The target was a Wzt C-terminal domain-containing protein from Nostocales.

Target sequence: MVEVDGIQFETVVSERVLPIPEAKRSVFTPVQLGIRITNNTETSFHFSSNFYSMFPELIVPDGQVMQTGIHCERLNRPMESDFFLVLPEKALTFSCNAFLFWIQNPKKKRDRQLTLNIPFPYEDIYVFRPLYPGTYQFRFKYRYSREGIGDLSRWIEPTVLQRIVENLWTGEVLTPLVDIQLVQS

Starting binder: ERVRAEIEVKKLSDDRFRLDIDLEGKKIKVEMTSEEKEKIVKTKVKGKKYVIKLVNNDGSFAFLLYED

Folding the sequences together gives this model.
């Protein structure tokens, strides 16, 4: 775990060894990927659970951070319901139901790419492809900046926004790396 | 409301990125540097006006998609 000024951040991974599924429609390997934030202070803080404050990072076996795709199926914007108040000695756990599966390579009809999709609420999906057997490392970057607060006024009623901002945790942290092994099955 | 969008990020160099956007079949290419924290793309598809706000967090990207 990583702790910043009494706020503890953890990487939640349900399965650390993922069997590579058959390259077959609707066949996938599930895994829950998430973040746990624990407030060890005497002050309450708001945290955001949306995809533009929580950035999944996958590190390939050669040590480089993998570039991502982003897919969505609906309009998105910041909402009051994205912010959670975490009281002293309480925790927030946010978990995504991710899945490992094969997708058709758009450039080569018979070629398939092993892919990890990490869906967030409102059908926003982070996409990591192509993947190969091996050991990867996974974490989240959690970030909320003072500049990001300005965007909220466009969507959130002023009295509600003031309440959120009063206790909004701002900063940037990388959650601990967790090894995830993709294995031939 | 259902609106399909896909963004693929290509790292051109340590300091430059290209974002290939497909919004409801319309293809848009945008470049961002590491110094650009945000970029707004306004476009019209099938009679509707959309705003895509691209957010760059040190090479980690997200976006907001809303109707103009």
């Amino acid at each position: 775990m990583v702790e910043v000024d009494g706020i503890q951040f953890e990487t939640v991974v349900s399965e650390r060894v993922l069997p590579i599924p058959e390259a077959k429609r609707s066949v996938f390997t599930p895994v829950q990927l998430g973040i746990r934030i624990t407030n060890n202070t005497e002050t309450s803080f708001h945290f955001s659970s949306n995809f533009y404050s929580m950035f999944p990072e996958l590190i390939v076996p050669d040590g480089q951070v993998m570039q991502t795709g982003i897919h969505c199926e609906r309009l998105n914007r910041p909402m009051e319901s994205d912010f959670f108040l975490v009281l002293p000695e309480k925790a927030l756990t946010f978990s995504c139901n991710a899945f490992l599966f094969w997708i058709q390579n758009p450039k080569k009809k018979r070629d398939r790419q092993l892919t990890l999709n990490i869906p967030f609420p409102y059908e926003d999906i982070y996409v990591f492809r192509p993947l190969y057997p091996g050991t990867y490392q996974f974490r989240f970057k959690y970030r909320y900046s003072r500049e990001g607060i300005g965007d909220l006024s466009r969507w959130i009623e002023p009295t509600v926004l003031q309440r959120i901002v009063e206790n909004l945790w701002t900063g940037e942290v990388l959650t601990p790396l967790v090894d995830i092994q993709l294995v031939q099955s | 409301e259902r609106v399909r969008a896909e963004i693929e990020v290509k790292k051109l160099s340590d300091d430059r990125f290209r974002l290939d956007i497909d919004l409801e079949g319309k293809k848009i290419k945008v470049e961002m540097t590491s110094e650009e924290k945000e970029k707004i793309v306004k476009t019209k598809v099938k009679g509707k006006k959309y705003v895509i706000k691209l957010v760059n967090n040190d090479g980690s990207f997200a976006f907001l998609l809303y109707e103009d």

Nobody measured binding here, so every structure and outcome below is a computed prediction.

## Step 1: positions 1 and 6

With Glu1Tyr + Glu6Gly in the binder, the target was predicted to be held about as tightly as before. Tyr1 settled against target Leu75, which the glutamate had only brushed, while Gly6 gave up the first strand's packing on target His71. A gain and a loss may have cancelled. The starting design remained the baseline, the best design so far.

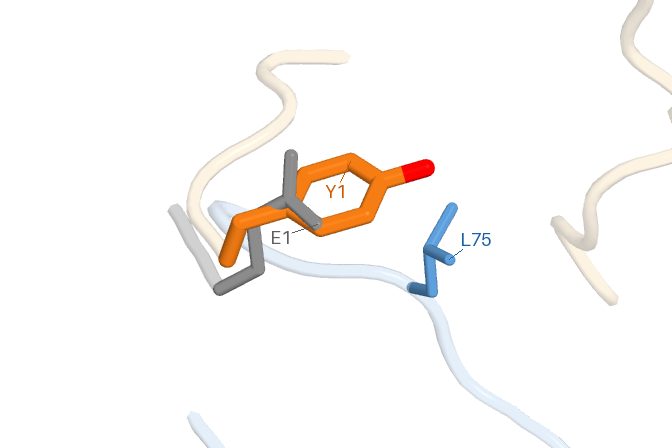
Glu1Tyr beside target Leu75, with the old side chain gray, the new one orange and the target's residues blue. In every panel, a dashed line is a polar contact in that particular model; the text goes by what most predictions agree on, which may be fewer bonds.

## Step 2: positions 1 and 64

Glu1Leu + Leu64Ile vs. the baseline: about equivalent in predicted binding. Position 1 stayed on the fringe. In the sixth strand, Ile64 kept leucine's contacts with target Tyr52 and Pro78 and also reached target Arg77, so either aliphatic shape seemed to fit. Neither swap was kept.

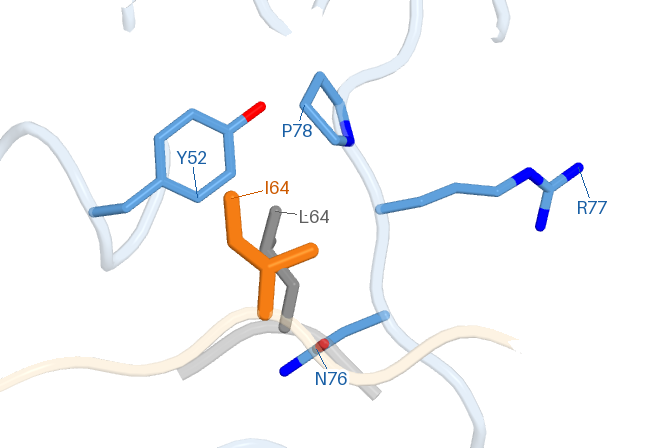
Leu64Ile with target Tyr52, Asn76, Arg77 and Pro78.

## Step 3: positions 6 and 62

After Glu6Asp + Ala62Asn, the binder was predicted to bind tighter. Ala62 had rested against target Phe51, Tyr52 and Phe55. Asparagine stayed against both phenylalanines and hydrogen-bonded to the target's Phe51 backbone and Tyr126, apparently satisfying polar groups within an aromatic patch. Asp6 added a hydrogen bond to target His71, so either swap could have helped. Both entered the baseline.

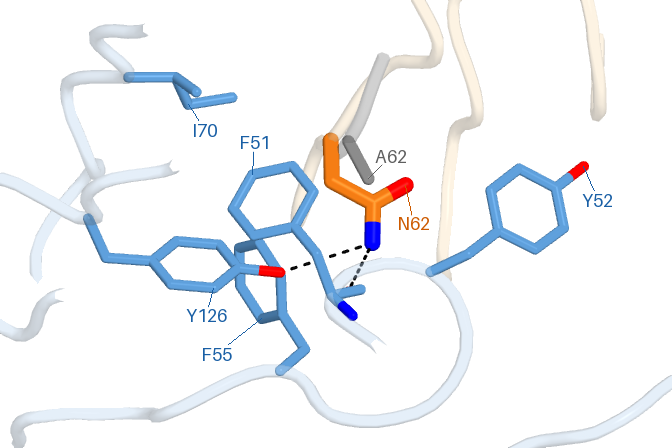
Ala62Asn among target Phe51, Tyr52, Phe55 and Tyr126.

## Step 4: positions 17 and 64

With Phe17Gln + Leu64Tyr, the modelled hold on the target weakened. Position 17 only grazed target Gln67 either way. Tyr64 still met target Tyr52 and Pro78, but binder Asn62 lost target Tyr126, and binder Asp58 lost a salt bridge to target Lys141. The larger ring may have displaced its neighbours. The pair was dropped.

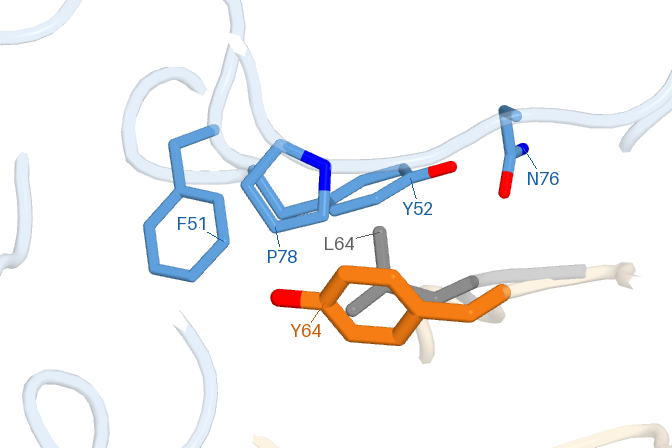
Leu64Tyr with target Phe51, Tyr52, Asn76 and Pro78.

## Step 5: positions 58 and 65

Asp58Asn + Leu65Phe vs. the baseline: weaker in the prediction, and not kept. Neutralizing loop residue 58 removed a likely repulsion from target Glu172, but also the salt bridge to target Lys141. Phe65 reproduced leucine's packing on target Leu75 and its backbone bonds to target Asn76. The contacts did not settle which swap was responsible.

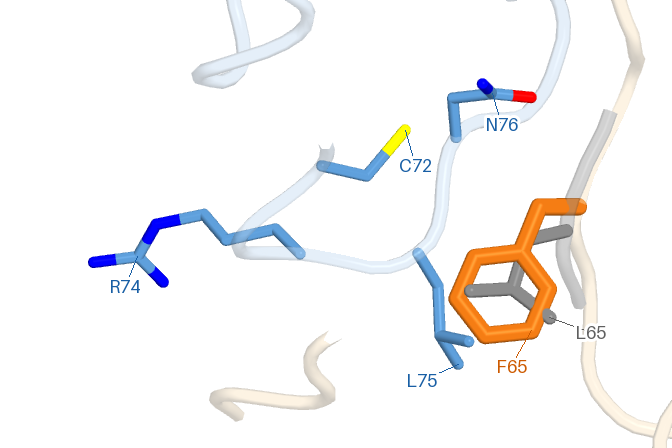
Leu65Phe near target Cys72, Arg74, Leu75 and Asn76.

## Step 6: positions 7 and 63

After Ile7Val + Phe63Trp, the binder was expected to bind more loosely, so the baseline stood. Val7 preserved the backbone pairing with target Ile70, and Trp63 lay on target Ile70 and Cys72 as phenylalanine had. No lost contact explained the decline, though the indole may have been too bulky.

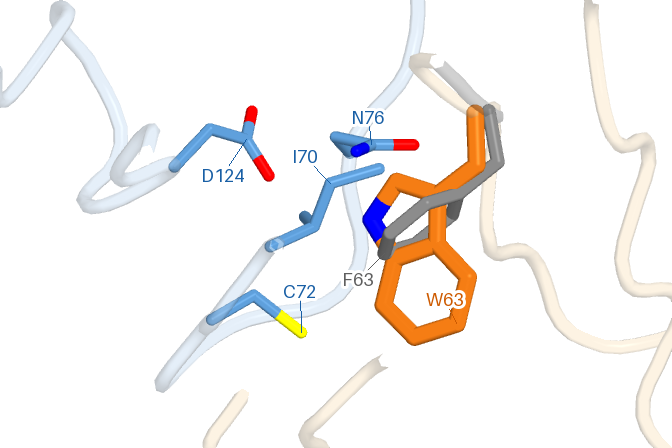
Phe63Trp with target Ile70, Cys72, Asn76 and Asp124.

## Step 7: positions 17 and 64

Adopting Phe17Ile + Leu64Ala would have weakened the predicted grip, and both were left out. Ile17 made no lasting contact, while Ala64 lost target Pro78 and hardly reached target Tyr52. The binder shifted, gaining some contacts but losing polar links to target Arg129, Lys141 and Arg143. Leucine's bulk may have helped to seat it.

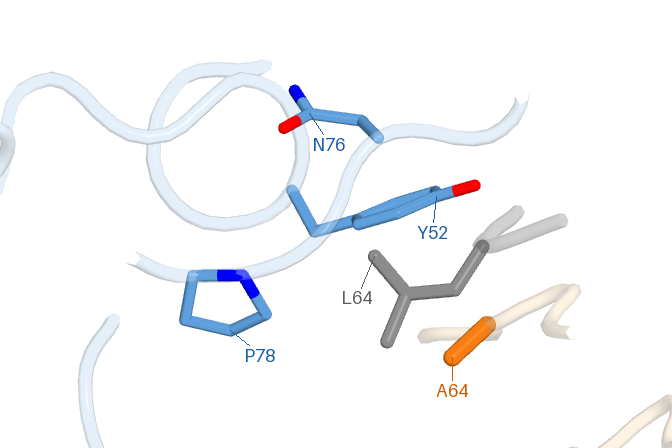
Leu64Ala facing target Tyr52, Asn76 and Pro78.

## Step 8: positions 55 and 67

Val55Phe + Glu67Pro vs. the baseline: computed to be weaker, and discarded. The binder's new Phe55 only skimmed target Asp151, while Pro67 moved onto target Leu75. These added contacts did not explain the result. Possibly proline strained the sixth strand, or an aromatic ring was poorly placed beside an acid.

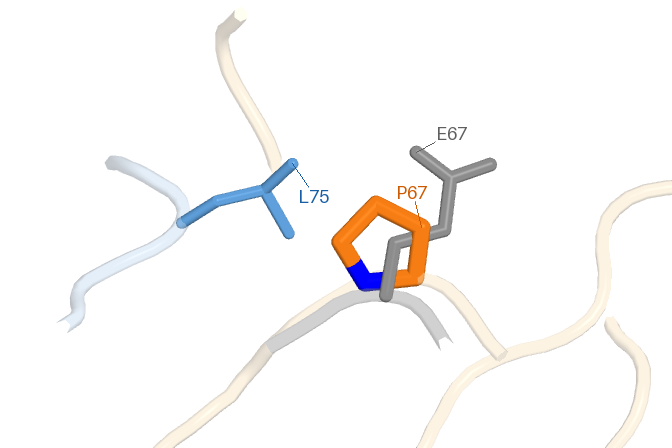
Glu67Pro next to target Leu75.

## Step 9: positions 57 and 66

After Asn57Gln + Tyr66Ala, binding was modelled as looser. The longer amide at 57 kept its backbone bond to target Lys141 but lost the hydrogen bond to target Arg143. Tyr66 had covered target Arg154 and Trp155, whereas alanine reached only the tryptophan. Either loss could have mattered, and the baseline was unchanged.

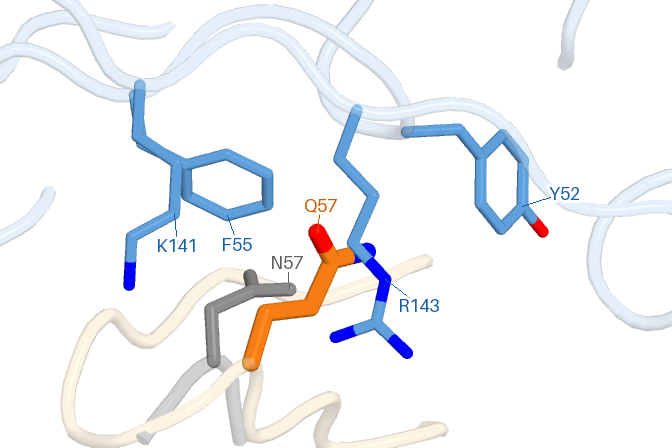
Asn57Gln with target Tyr52, Phe55, Lys141 and Arg143.

## Step 10: positions 64 and 65

With Leu64Ile + Leu65Ile, the target was predicted to be held more weakly, so both leucines stayed. Ile64 lost target Pro78, and Ile65 lost the backbone-to-backbone bond with target Asn76. Since Ile64 had been tolerated in step 2, on an earlier baseline, branching near the backbone at 65, or at both sites together, was the likelier problem.

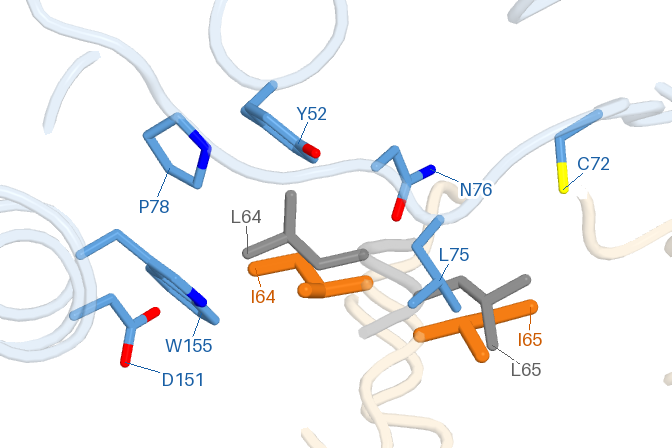
Leu64Ile + Leu65Ile with target Tyr52, Leu75, Asn76 and Pro78.

## Step 11: positions 9 and 58

Val9Thr + Asp58Ser vs. the baseline: stronger by prediction. Valine had scarcely met the target, but threonine, similar in shape and carrying a hydroxyl, leaned on target Gln67 and hydrogen-bonded to the backbone of target Thr68. Ser58 shed both the salt bridge to target Lys141 and the charge near target Glu172. Asn58 had done likewise in a losing pair, so charge relief alone was a doubtful explanation. Both swaps were carried forward.

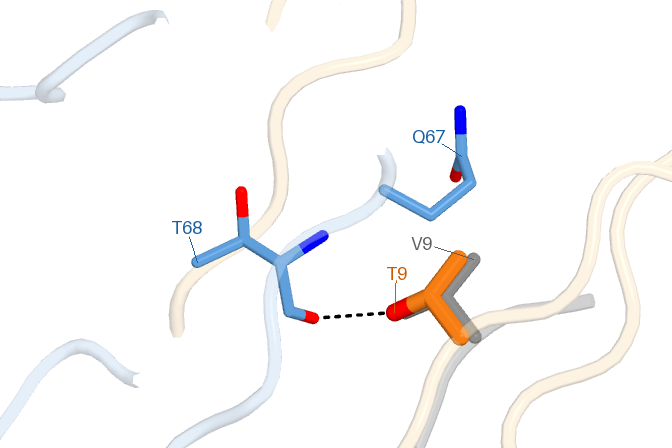
Val9Thr beside target Gln67 and Thr68.

## Step 12: positions 3 and 4

After Val3Lys + Arg4Lys, the binder was expected to hold on less well. Lys3 retained valine's backbone bonds to target Glu73 and Arg74. Lys4 touched target Glu73 but lacked arginine's salt bridge to it and its packing on target His71, suggesting that the broad guanidinium group offered more than charge. Neither was adopted.

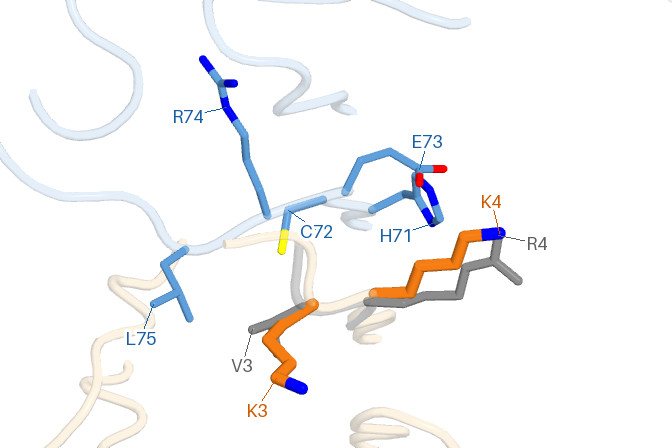
Val3Lys + Arg4Lys along target His71 to Leu75.

## Step 13: positions 8 and 9

With Glu8Trp + Thr9Ile, the computed hold was weaker, and the baseline stayed. Trp8 spread over target Thr68, Gly69, Val127 and Arg129 but forfeited the salt bridge to that arginine. Ile9 paired with the backbone of target Thr68 and traded target Gln67 for Ile70. Extra hydrophobic surface apparently did not make up for the polar side chains.

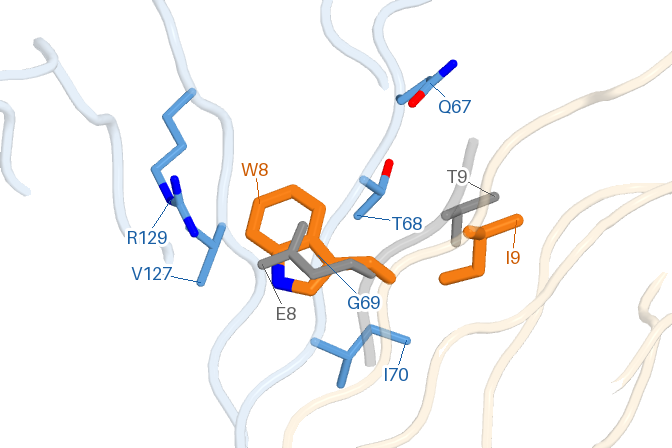
Glu8Trp + Thr9Ile with target Gln67 to Ile70, Val127 and Arg129.

## Step 14: positions 6, 60 and 62

Asp6Leu + Ser60Ile + Asn62Tyr vs. the baseline: far weaker in predicted binding, and rejected. Hydrogen bonds vanished from position 6 to target His71, from 60 to target Glu57, and from 62 to target Phe51 and Tyr126. Tyr62 found the backbone of target Pro56 and new packing, but removing several fitted polar groups at once probably cost more.

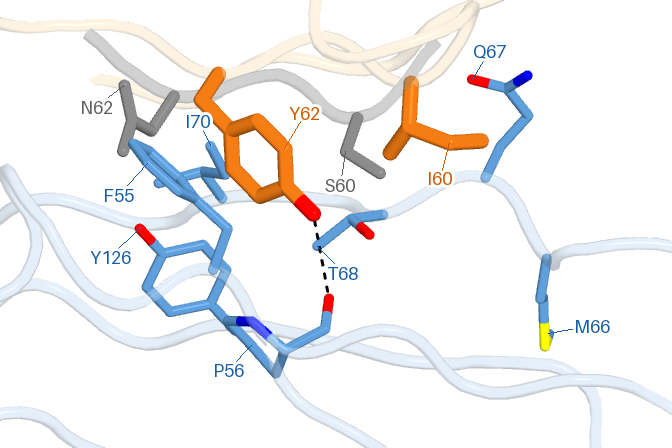
Ser60Ile + Asn62Tyr with target Phe55, Pro56, Gln67, Ile70 and Tyr126.

## Step 15: positions 7, 55 and 59

After Ile7Met + Val55Lys + Gly59Asn, the binder was predicted to bind more tightly. Flexible Met7 added packing to the backbone bond with target Ile70. Lys55 formed a salt bridge that valine could not, to target Asp151. Asn59 made little contact itself, but binder Ser58 gained hydrogen bonds to target Lys141 and Glu172, and binder Ser60 to that same lysine. Together these apparently outweighed binder Thr9 losing its contacts, and all three swaps joined the baseline.

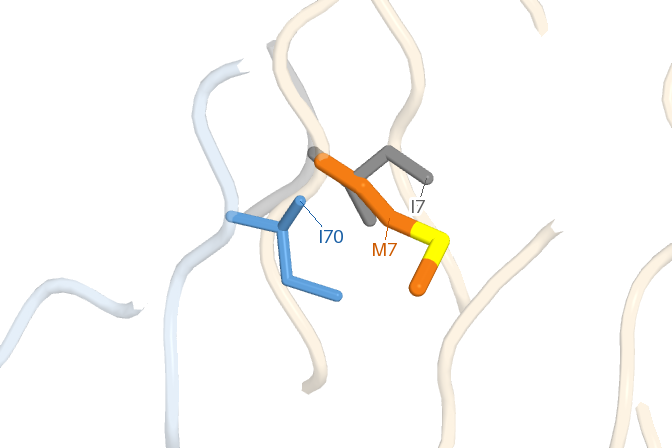
Ile7Met against target Ile70.

## Step 16: positions 2 and 67

Taking on Arg2Lys + Glu67Ile would have left the modelled hold far weaker, so neither was kept. The salt bridge from position 2 moved from target Glu123 to Glu73. Ile67 lay on target Leu75 without the former backbone bond to target Arg154. Binder Lys55 also lost target Asp151, hinting that changes near the termini had spread across the interface.

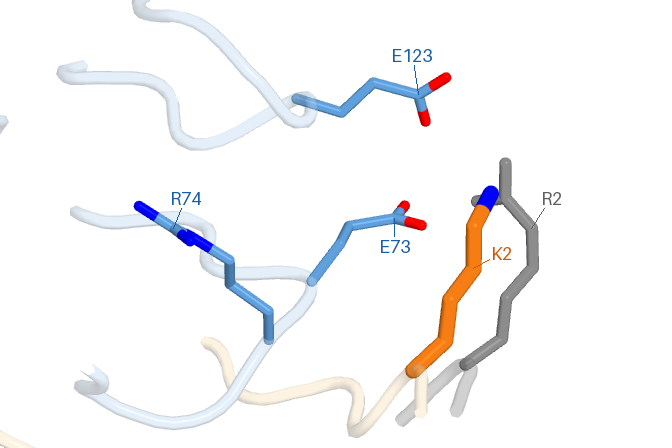
Arg2Lys with target Glu73, Arg74 and Glu123.

## Step 17: positions 5 and 37

Ala5Trp + Lys37Asn vs. the baseline: predicted to be weaker, and set aside. Trp5 kept the backbone bond to target Cys72 and added packing there. Asn37, in a loop, lost lysine's salt bridge to target Glu147 and found no replacement. That was the most visible cost, although tryptophan's bulk could also have contributed.

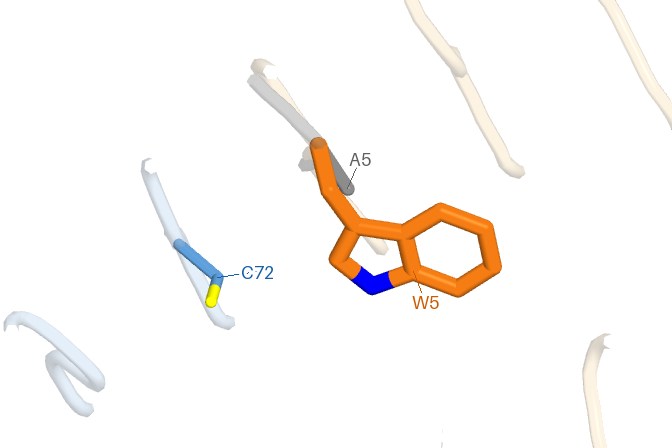
Ala5Trp beside target Cys72.

## Step 18: positions 7 and 62

After Met7Ile + Asn62Ile, the binder was expected to bind far more loosely, and the pair was dropped. Ile7 kept methionine's contacts with target Ile70. Ile62 touched only target Phe55, losing the hydrogen bonds to target Phe51 and Tyr126, and binder Ser58 lost its bonds too. As earlier baselines had carried Ile7, suspicion fell mainly on position 62.

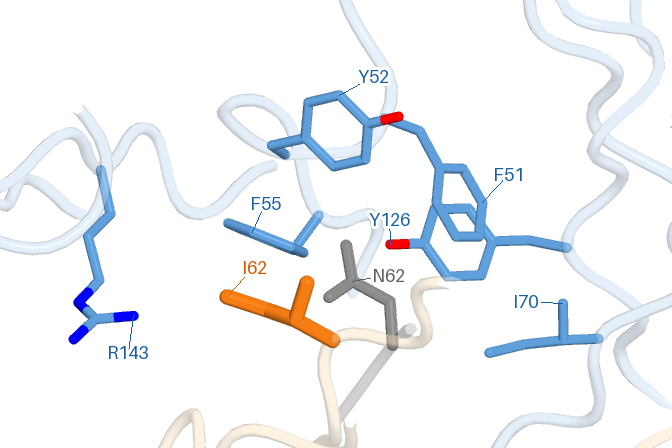
Asn62Ile among target Phe51, Tyr52, Phe55 and Tyr126.

## The resulting binder

The best design came from step 15 and carried Glu6Asp + Ile7Met + Val9Thr + Val55Lys + Asp58Ser + Gly59Asn + Ala62Asn. It was predicted to bind far better than the start, with a confidently modelled interface.

Final binder: ERVRADMETKKLSDDRFRLDIDLEGKKIKVEMTSEEKEKIVKTKVKGKKYVIKLKNNSNSFNFLLYED

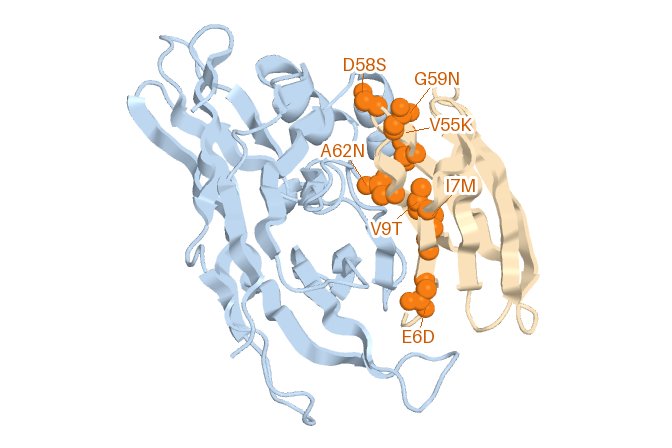
The final complex, with the target pale blue, the binder pale orange and the changed side chains as orange spheres.

The predictions favored backbone pairing from binder positions 3, 5 and 7 to the target's Ile70 to Arg74 stretch, and from binder Leu65 to target Asn76. Around that, they favored hydrophobic packing by binder Met7, Phe63, Leu64 and Tyr66. Small polar side chains suited positions 6, 57, 58 and 60, and asparagine seemed especially well matched at 62. Charged binder residues had specific target partners: Arg2 with Glu123, Arg4 with Glu73, Glu8 with Arg129, Lys37 with Glu147, and Lys53 and Lys55 with Asp151.

Because swaps always came in groups, each single-position preference remained an inference. Within that limit, the predictions argued against replacing hydrogen-bonding or salt-bridging side chains with hydrophobic ones, substituting lysine for the N-terminal arginines, making position 64 much smaller or larger, and adding aromatic bulk at 5, 63 or 65.